# Side-chain substitutions in a minibinder against a Fibrobacter methyltransferase

The target is a ubiquinone/menaquinone biosynthesis methyltransferase from Fibrobacter.

Target sequence: MVSPIRKMFDGIAHRYDFLNHALSLFRDVAWRKASCRMLRNKVPPSANLLDLCGGTGDFAKTYAQELEKPKCSVIGDFSYGMLYRSVLKSKESFVVQMDALKTPFPGALFDVILNGFGMRNLPDASLGLDEVKRILKPGGYFVTLEFFAPSNWFSRFFYNVLAPIFIPIVGAFFSGKKEAYEYLVRSVRGFLTIENYVLLAQQKGFEVEEVKACDFGIAYRVLMKKKEESL

Starting binder sequence: MTVEELIKKAKEFGVEAEDVDEHDGLPALFVAQDKDWDNIFEYLLFLKEEIMLKDPYLKPMNITPEGKYRFYLFKVEQ

The predicted pose of the binder on its target:
């Protein structure tokens, strides 16, 4: 069941990255910087970093620019096509093809895990948070930057009015890519609201330290910590 | 920079590695998962500094999750 969707994203990985930039109105670079800045004074020097569902590795790169360079930087993604592009762009990160729900890593390995625009595409965000918690060190940080289902007036207007106007334009301009853009918009509407995502993370045992709207709620950045307490 | 030299070096880091032959014409180095990931990360840092940065066109790519790790050395065209 996952295989057909996986192959679709592998085949259009380059254009899918452009469509994410378009949906964000090219603000995603600034959002990544703001997301990394939430980690200032919170992470150890020489951290072990995972860019989970990292695509082309832009989040890991932003981390290295905004914070102390990590000891070991890993870009993990489901899509072979996205990983191939990441290999071309990144000189210092390791690239691993993996299922975010069942990573190859032992528990408590990473000081920081980043996820940019990947959580909404997981078959089960709850299982994704379980796996993140497993591989994250106690006291380690998980940062989510994502498009959530609209829950305020501006994000409802944006996702219900503005974004759908671009569907036929994408179809006409990027021959045969309308379906990928429609999936993108639909996946945002069908995902968790930010409120329900925070509740889910808390239920999984994360301490949610910051929740910040990006551009009036088009996206959110979320800083959470794996509790240091046993159980 | 032979596969044999990479395997010998892995042993110096306390990491088991084996040659698993090429995969679709790409050389492959298989690093068996072990419980001491600090040793594995030190070996990965060696690979980065001694191989990836010295040859900008040779990069490791891909690890299979089926209980073992594989690094494919991938030559990137200029």
């Amino acid at each position: 069941m996952v295989s057909p969707i996986r192959k679709m994203f592998d085949g259009i990985a380059h254009r899918y990255d452009f469509l994410n930039h378009a949906l964000s109105l090219f603000r995603d670079v600034a959002w990544r910087k703001a997301s990394c800045r939430m980690l200032r004074n919170k992470v150890p020097p020489s951290a072990n970093l995972l860019d989970l569902c990292g695509g082309t590795g832009d989040f890991a790169k932003t981390y290295a620019q905004e914070l102390e360079k990590p000891k070991c930087s890993v870009i993990g993604d489901f899509s072979y096509g996205m990983l191939y592009r990441s290999v071309l762009k990144s000189k210092e990160s390791f690239v691993v093809q993996m299922d975010a729900l069942k990573t190859p890593f032992p528990g408590a390995l990473f000081d920081v895990i980043l996820n940019g625009f990947g959580m909404r595409n997981l078959p089960d965000a709850s299982l994704g948070l379980d796996e993140v918690k497993r591989i994250l060190k106690p006291g380690g940080y998980f940062v989510t930057l994502e498009f959530f289902a609209p829950s305020n007036w501006f994000s409802r207007f944006f996702y219900n009015v503005l974004a759908p106007i671009f569907i036929p334009i994408v179809g006409a301009f990027f021959s045969g890519k309308k379906e990928a853009y429609e999936y993108l918009v639909r996946s945002v509407r069908g995902f968790l609201t930010i409120e329900n995502y925070v509740l889910l993370a808390q239920q999984k045992g994360f301490e949610v330290e910051e929740v910040k709207a990006c551009d009036f709620g088009i996206a959110y950045r979320v800083l959470m910590k794996k509790k240091e307490e046993s159980l | 920079m032979t596969v044999e030299e990479l395997i010998k070096k892995a042993k110096e880091f306390g990491v088991e590695a084996e040659d698993v032959d090429e995969h679709d014409g790409l050389p492959a180095l298989f690093v068996a998962q072990d419980k001491d990931w600090d040793n594995i990360f030190e070996y990965l840092l060696f690979l980065k500094e001694e191989i990836m940065l010295k040859d900008p066109y040779l990069k490791p790519m891909n690890i299979t999750p089926e209980g073992k790790y594989r690094f494919y050395l991938f030559k990137v065209e200029q």

All structures and binding changes are computed rather than measured, and reflect how a structure prediction model rates each variant's interface.

## Round 1. Leu45Asn

The starting design, our first template, cannot be placed reliably on the target, so its contacts are unknown. Leu45Asn exchanges a hydrophobic side chain in the binder's second helix for a small amide. Predicted binding is essentially unchanged, the placement stays uncertain, and the substitution is dropped.

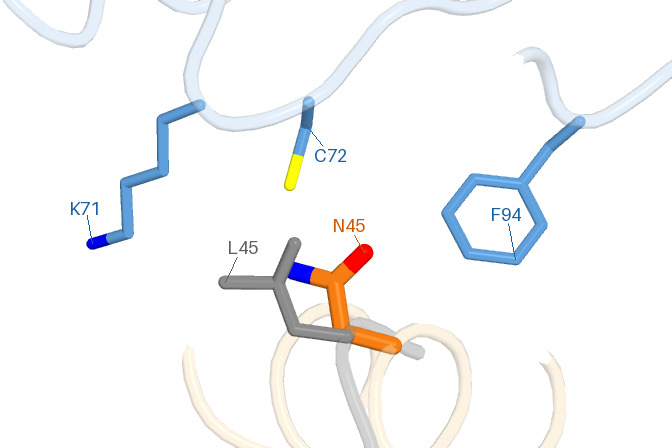
Leu45Asn, with the old side chain in gray, the new one in orange, and target Lys71, Cys72 and Phe94 in blue. Each close-up shows one of several predicted models, with close polar atoms joined by dashes; some don't hold up in repeat predictions, and the text doesn't count them.

## Round 2. Lys48Glu

Lys48Glu reverses a charge one turn further along the same helix. The variant is predicted to bind more weakly. With neither design securely positioned, no particular charge pair can be blamed.

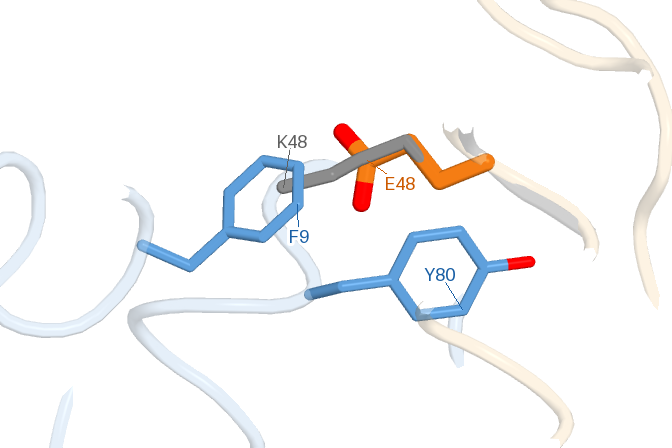
Lys48Glu with target Phe9 and Tyr80, the old binder superimposed on the new pose.

## Round 3. Trp37Tyr

Trp37Tyr replaces an indole early in helix 2 with a smaller phenol. The predicted effect is negative. Lost hydrophobic surface could be responsible, but there are no dependable contacts to confirm it.

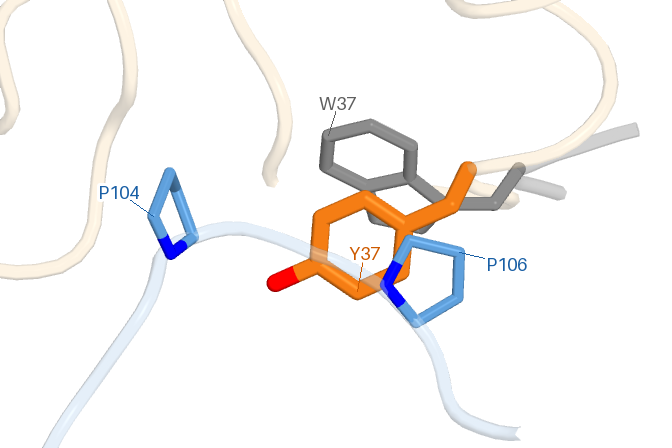
Trp37Tyr with target Pro104 and Pro106, the old binder superimposed on the new pose.

## Round 4. Phe74Met

In the binder's fourth strand, Phe74Met trades a rigid ring for a flexible nonpolar chain. Predicted binding scarcely moves. The binding mode remains unresolved, and the template stands.

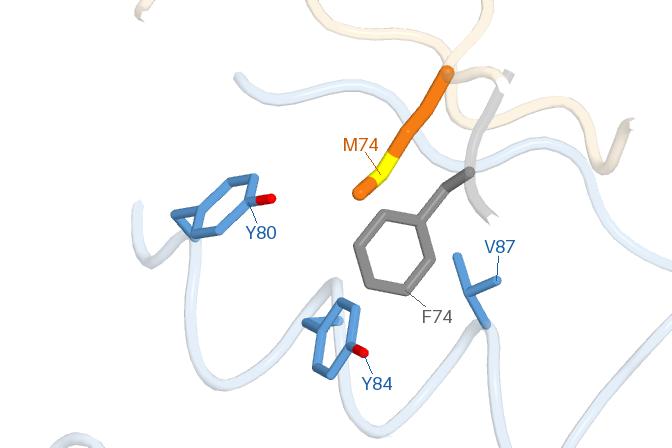
Phe74Met with target Tyr80, Tyr84 and Val87.

## Round 5. Asn62Phe

Asn62Phe puts an aromatic ring in place of an amide in binder strand 3. The predicted effect is neutral. Phe62 lies against target Val96 and forms backbone hydrogen bonds with Val95 and Gln97, as paired strands do. These contacts bring no clear advantage, and the substitution is not retained.

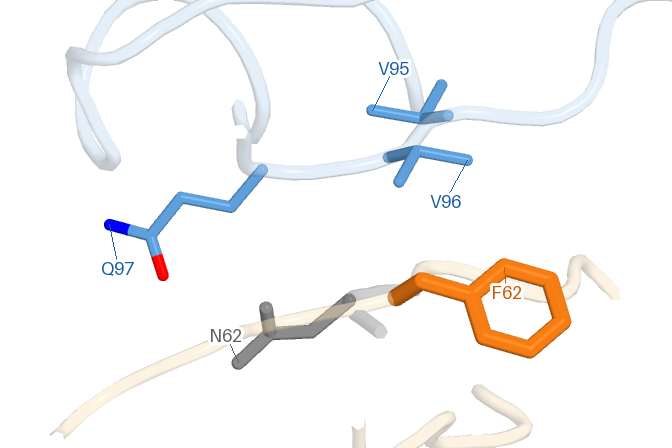
Asn62Phe with target Val95, Val96 and Gln97.

## Round 6. Phe41Tyr

Phe41Tyr adds a hydroxyl to a ring in binder helix 2. Weaker binding is predicted. Burying an unpaired hydroxyl is generally costly, although the model is too uncertain to show whether that happens here.

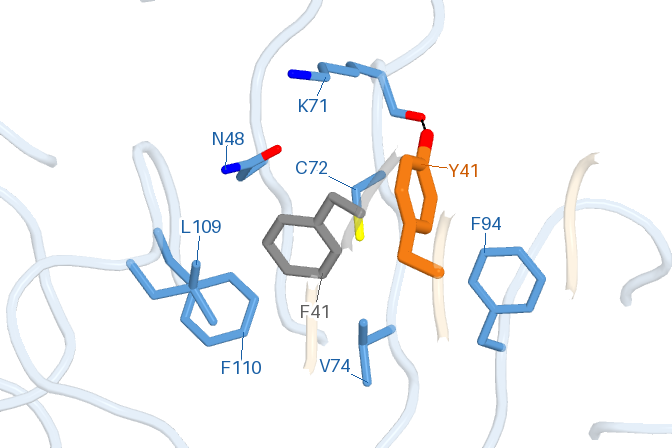
Phe41Tyr with target residues including Cys72, Val74, Phe94 and Leu109.

## Round 7. Trp37Val/Phe41Gln/Leu53Arg

Trp37Val/Phe41Gln/Leu53Arg removes two aromatic rings from helix 2 and adds a positive charge at its end. Together, the substitutions have a negative predicted effect. The helix may need its nonpolar surface, but the complex remains poorly defined.

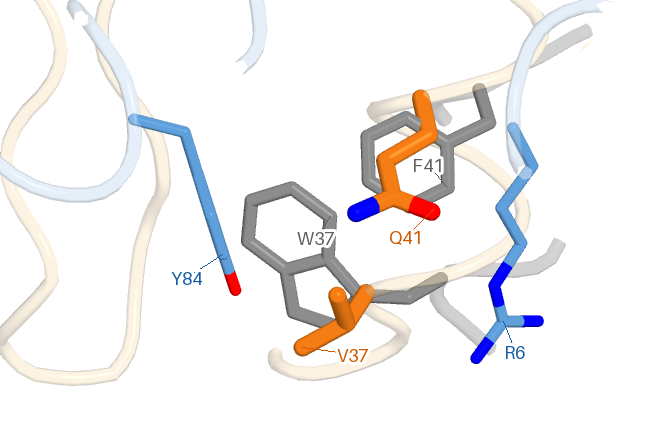
Phe41Gln and Trp37Val with target Arg6 and Tyr84, the old binder superimposed on the new pose.

## Round 8. Phe41Ile/Leu45Phe/Met52Ile

Phe41Ile/Leu45Phe/Met52Ile reshapes three side chains of helix 2 while keeping them nonpolar. This design is predicted to bind more weakly. No trustworthy contacts emerge, but the result suggests that shape matters as well as hydrophobicity.

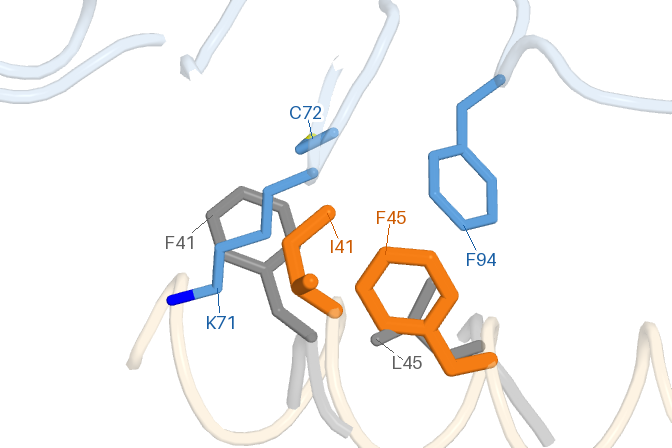
Phe41Ile and Leu45Phe with target Lys71, Cys72 and Phe94, the old binder superimposed on the new pose.

## Round 9. Tyr69Val

Tyr69Val replaces an aromatic residue in binder strand 4 with a small, branched one. The variant is predicted to bind about as well as the template. Its position on the target is unsettled, and Tyr69 stays.

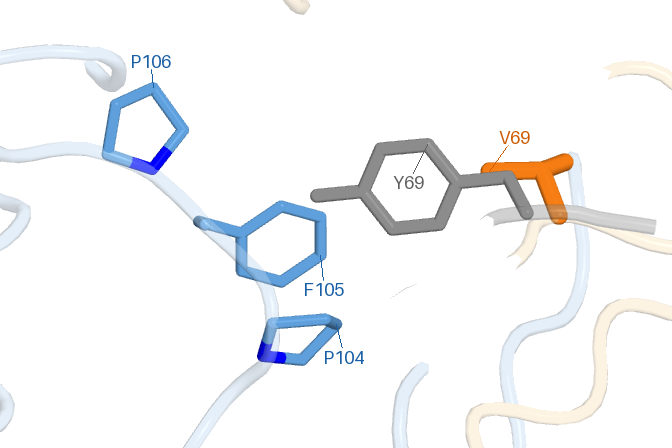
Tyr69Val with target Pro104, Phe105 and Pro106.

## Round 10. Leu44Ile/Asn62Asp/Tyr69Glu

Leu44Ile/Asn62Asp/Tyr69Glu introduces β-branching in helix 2 and acidic groups in strands 3 and 4. The predicted effect is negative. Without a credible binding mode, the contacts offer no explanation.

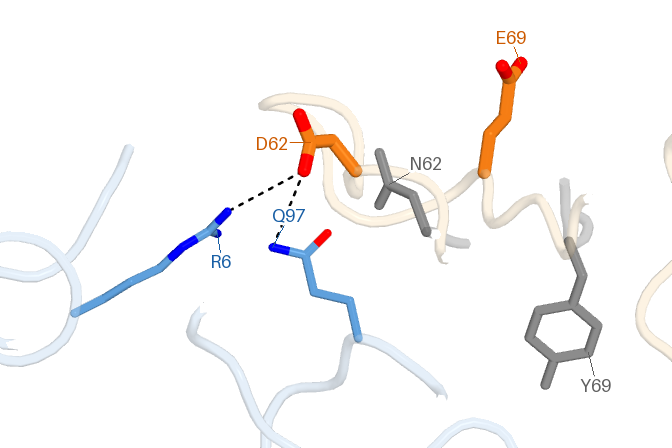
Asn62Asp and Tyr69Glu with target Arg6 and Gln97, the old binder superimposed on the new pose.

## Round 11. Pro56Tyr

Pro56Tyr replaces a proline in binder strand 3, whose contacts are unknown, with an aromatic residue. The variant is predicted to bind more tightly and becomes the template. The binder now has a defined position, although Tyr56 only grazes target Val87. So slight a contact suggests that the benefit may lie partly in the backbone, since removing proline restores an amide hydrogen and allows a more regular strand.

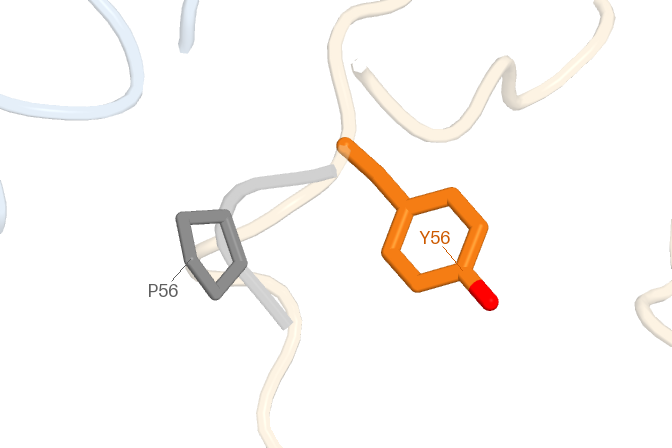
Pro56Tyr, the old binder superimposed on the new pose, with no target residue near enough to draw.

## Round 12. Leu29Tyr/Asp34Ser/Tyr57Phe

Leu29Tyr/Asp34Ser/Tyr57Phe alters binder strands 2 and 3. Leu29 has no consistent target partner, Asp34 brushes target Pro106, and Tyr57 rests against target Tyr80, Leu83, Val95 and Gln97. The predicted effect is strongly negative, and the binder loses its defined position. Tyr57 is the most engaged of the three, but the loss of its hydroxyl is not tested alone.

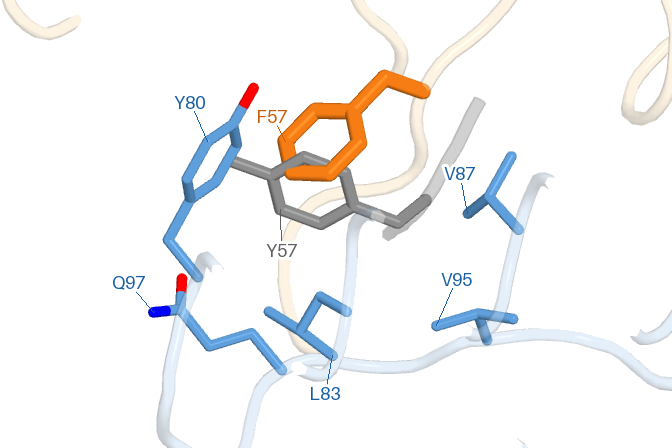
Tyr57Phe with target Tyr80, Leu83, Val87, Val95 and Gln97, the variant superimposed on the earlier design's pose.

## Round 13. Lys59Leu

Lys59Leu removes the charge from a strand 3 residue that lies against target Gln97. The design is predicted to bind more weakly. The binder adopts a different pose, with Leu59 against target Tyr84, so the new nonpolar group may encourage a less favorable arrangement.

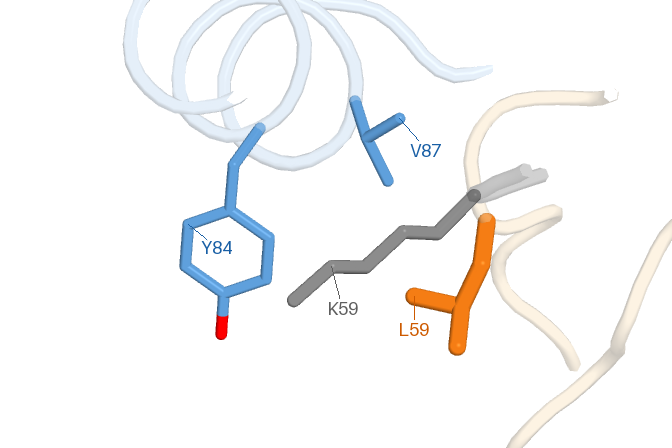
Lys59Leu with target Tyr84 and Val87, the old binder superimposed on the new pose.

## Round 14. Leu45Glu

Leu45Glu places a carboxylate where binder helix 2 meets target Phe94. Much weaker binding is predicted, and the complex becomes ill-defined. A charge is probably poorly tolerated against this aromatic ring. The neutral result for asparagine in round 1 may simply reflect a template with no settled interface to lose.

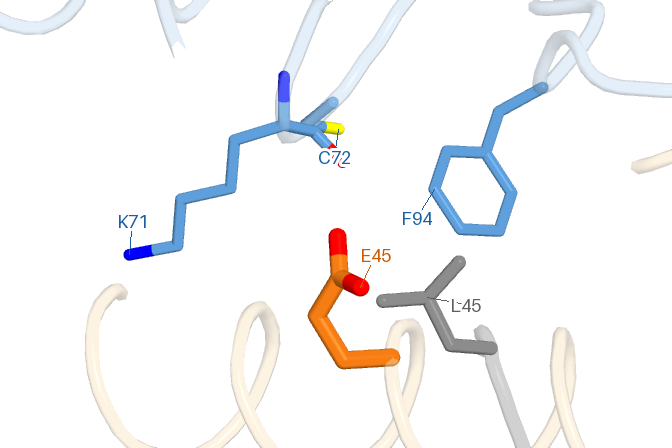
Leu45Glu with target Lys71, Cys72 and Phe94.

## Round 15. Leu53Pro/Lys59Leu/Pro60Ser

Leu53Pro/Lys59Leu/Pro60Ser changes the end of helix 2 and the middle of strand 3. Binder Leu53 makes no persistent target contact, Lys59 touches target Gln97, and Pro60 touches target Gln97 and Pro104. The variant is predicted to bind far more tightly, and all three substitutions join Tyr56 in the template.

The pose shifts. The Pro53 backbone hydrogen-bonds to target Lys91. Leu59 sits against target Phe94 and Val96 and pairs its backbone with those of Val95 and Gln97, while Ser60 hydrogen-bonds to target Tyr80 and Gln97. Elsewhere, binder Asp24 gains a salt bridge with target Arg6 and a hydrogen bond to Tyr80. Binder Phe41 leaves target Val74 and Phe94, and binder Lys48 loses its hydrogen bond to the target's Lys91 backbone.

Removing Pro60 plausibly frees the strand to pair with the target, although no substitution can take sole credit. Lys59Leu alone is unfavorable in round 13, so its effect may depend on the accompanying changes.

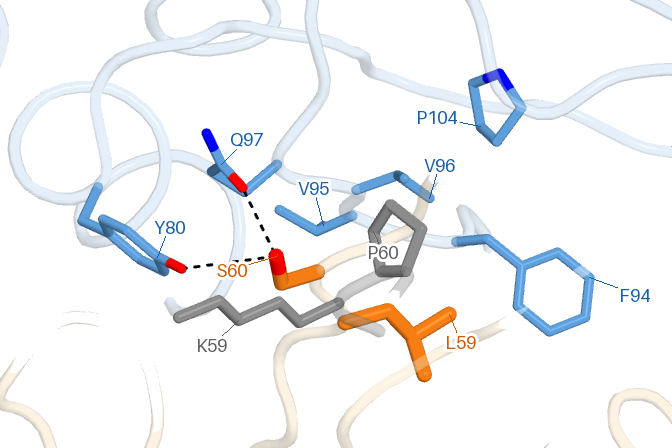
Lys59Leu and Pro60Ser with target Tyr80, Phe94, Val95, Val96, Gln97 and Pro104.

## Round 16. Asp24Leu/Pro53Phe/Leu59Met

Asp24Leu/Pro53Phe/Leu59Met replaces the loop residue linking target Arg6 and Tyr80, the proline bonded to target Lys91, and the leucine against target Phe94 and Val96. The predicted effect is large and negative. Leu24 still touches Tyr80 but cannot supply the salt bridge or hydrogen bond, and Met59 loses Val96. Packing by binder Leu45, Leu58 and Ser60 also diminishes. The backbone bonds at positions 53 and 59 survive, which suggests that lost side-chain interactions are responsible.

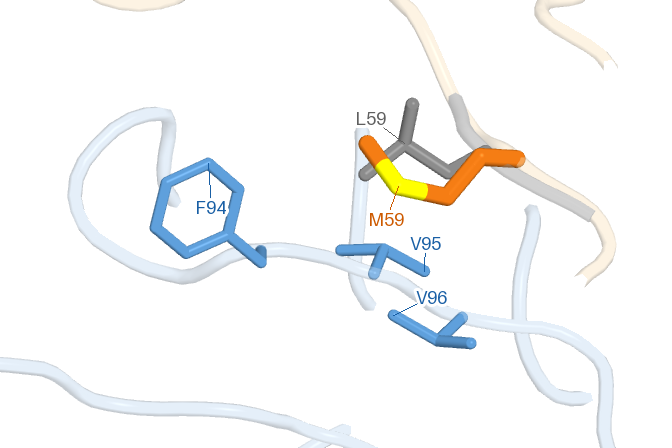
Leu59Met with target Phe94, Val95 and Val96.

## Round 17. Glu49Lys/Pro53Leu/Tyr56Pro

Glu49Lys/Pro53Leu/Tyr56Pro reverses a charge in helix 2 and restores two starting residues. Binder Glu49 has no regular target partner, Pro53 bonds to target Lys91, and Tyr56 now lies against target Val87, Leu88 and Lys91. The variant is predicted to bind far more weakly. Leu53 only skims Lys91, Pro56 retains just Val87, and binder Asp24 loses both its partners. New contacts from binder Phe41 to target Leu109 and from binder Glu42 to target Lys71 do not compensate. A penalty for Pro56 would agree with round 11, but the other substitutions may contribute.

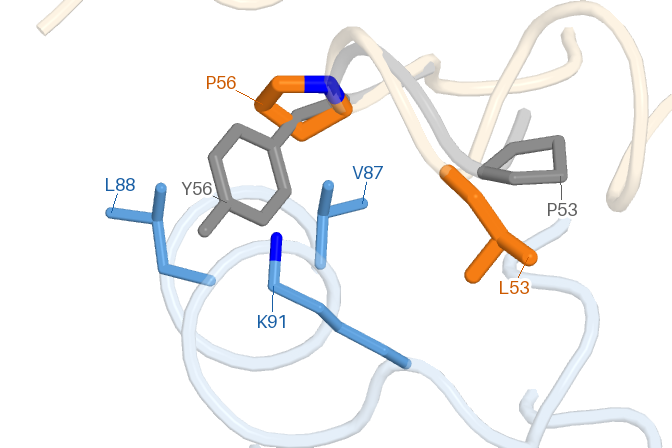
Tyr56Pro and Pro53Leu with target Val87, Leu88 and Lys91.

## The final design and the target's preferences

The best design comes from round 15 and carries Leu53Pro/Pro56Tyr/Lys59Leu/Pro60Ser. It has a confidently modelled interface and is predicted to bind far more tightly than the starting design.

Final binder sequence: MTVEELIKKAKEFGVEAEDVDEHDGLPALFVAQDKDWDNIFEYLLFLKEEIMPKDYYLLSMNITPEGKYRFYLFKVEQ

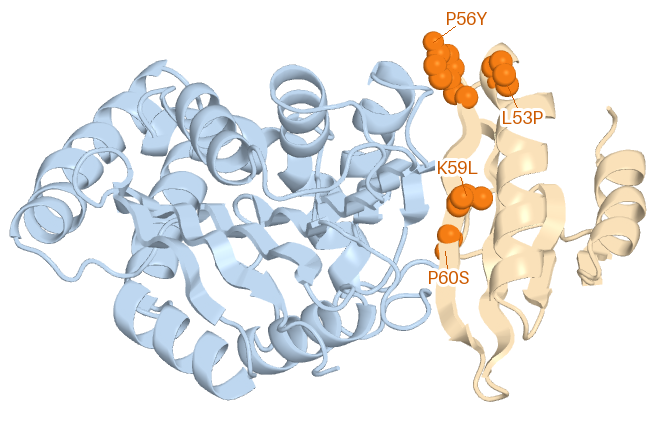
The final complex, with the target in pale blue, the binder in pale orange, and side chains that differ from the start as orange spheres.

The predictions favor a binder strand that pairs with the target backbone at Val95 and Gln97, here through Leu59 and Met61. Along that strand, they favor tyrosine at 56 against target Val87 and Leu88, nonpolar side chains at 58, 59 and 61, and a small hydrogen-bonding residue at 60. An acidic residue at binder position 24 complements target Arg6 and Tyr80.

Hydrophobic packing completes the modelled interface. Binder Leu44, Leu45 and Met52 gather around target Phe94, binder Phe41 meets target Cys72, and binder Trp37 and Tyr69 cover the target loop around Phe105 and Pro106. Many of these preferences rest on the final model or on combined substitutions rather than on isolated tests.

The predictions argue against proline at binder position 56 and possibly 60, glutamate at 45 and, less directly, loss of the acid at 24. In the starting design, they also disfavor tyrosine at 37 or 41 and charge reversal at 48.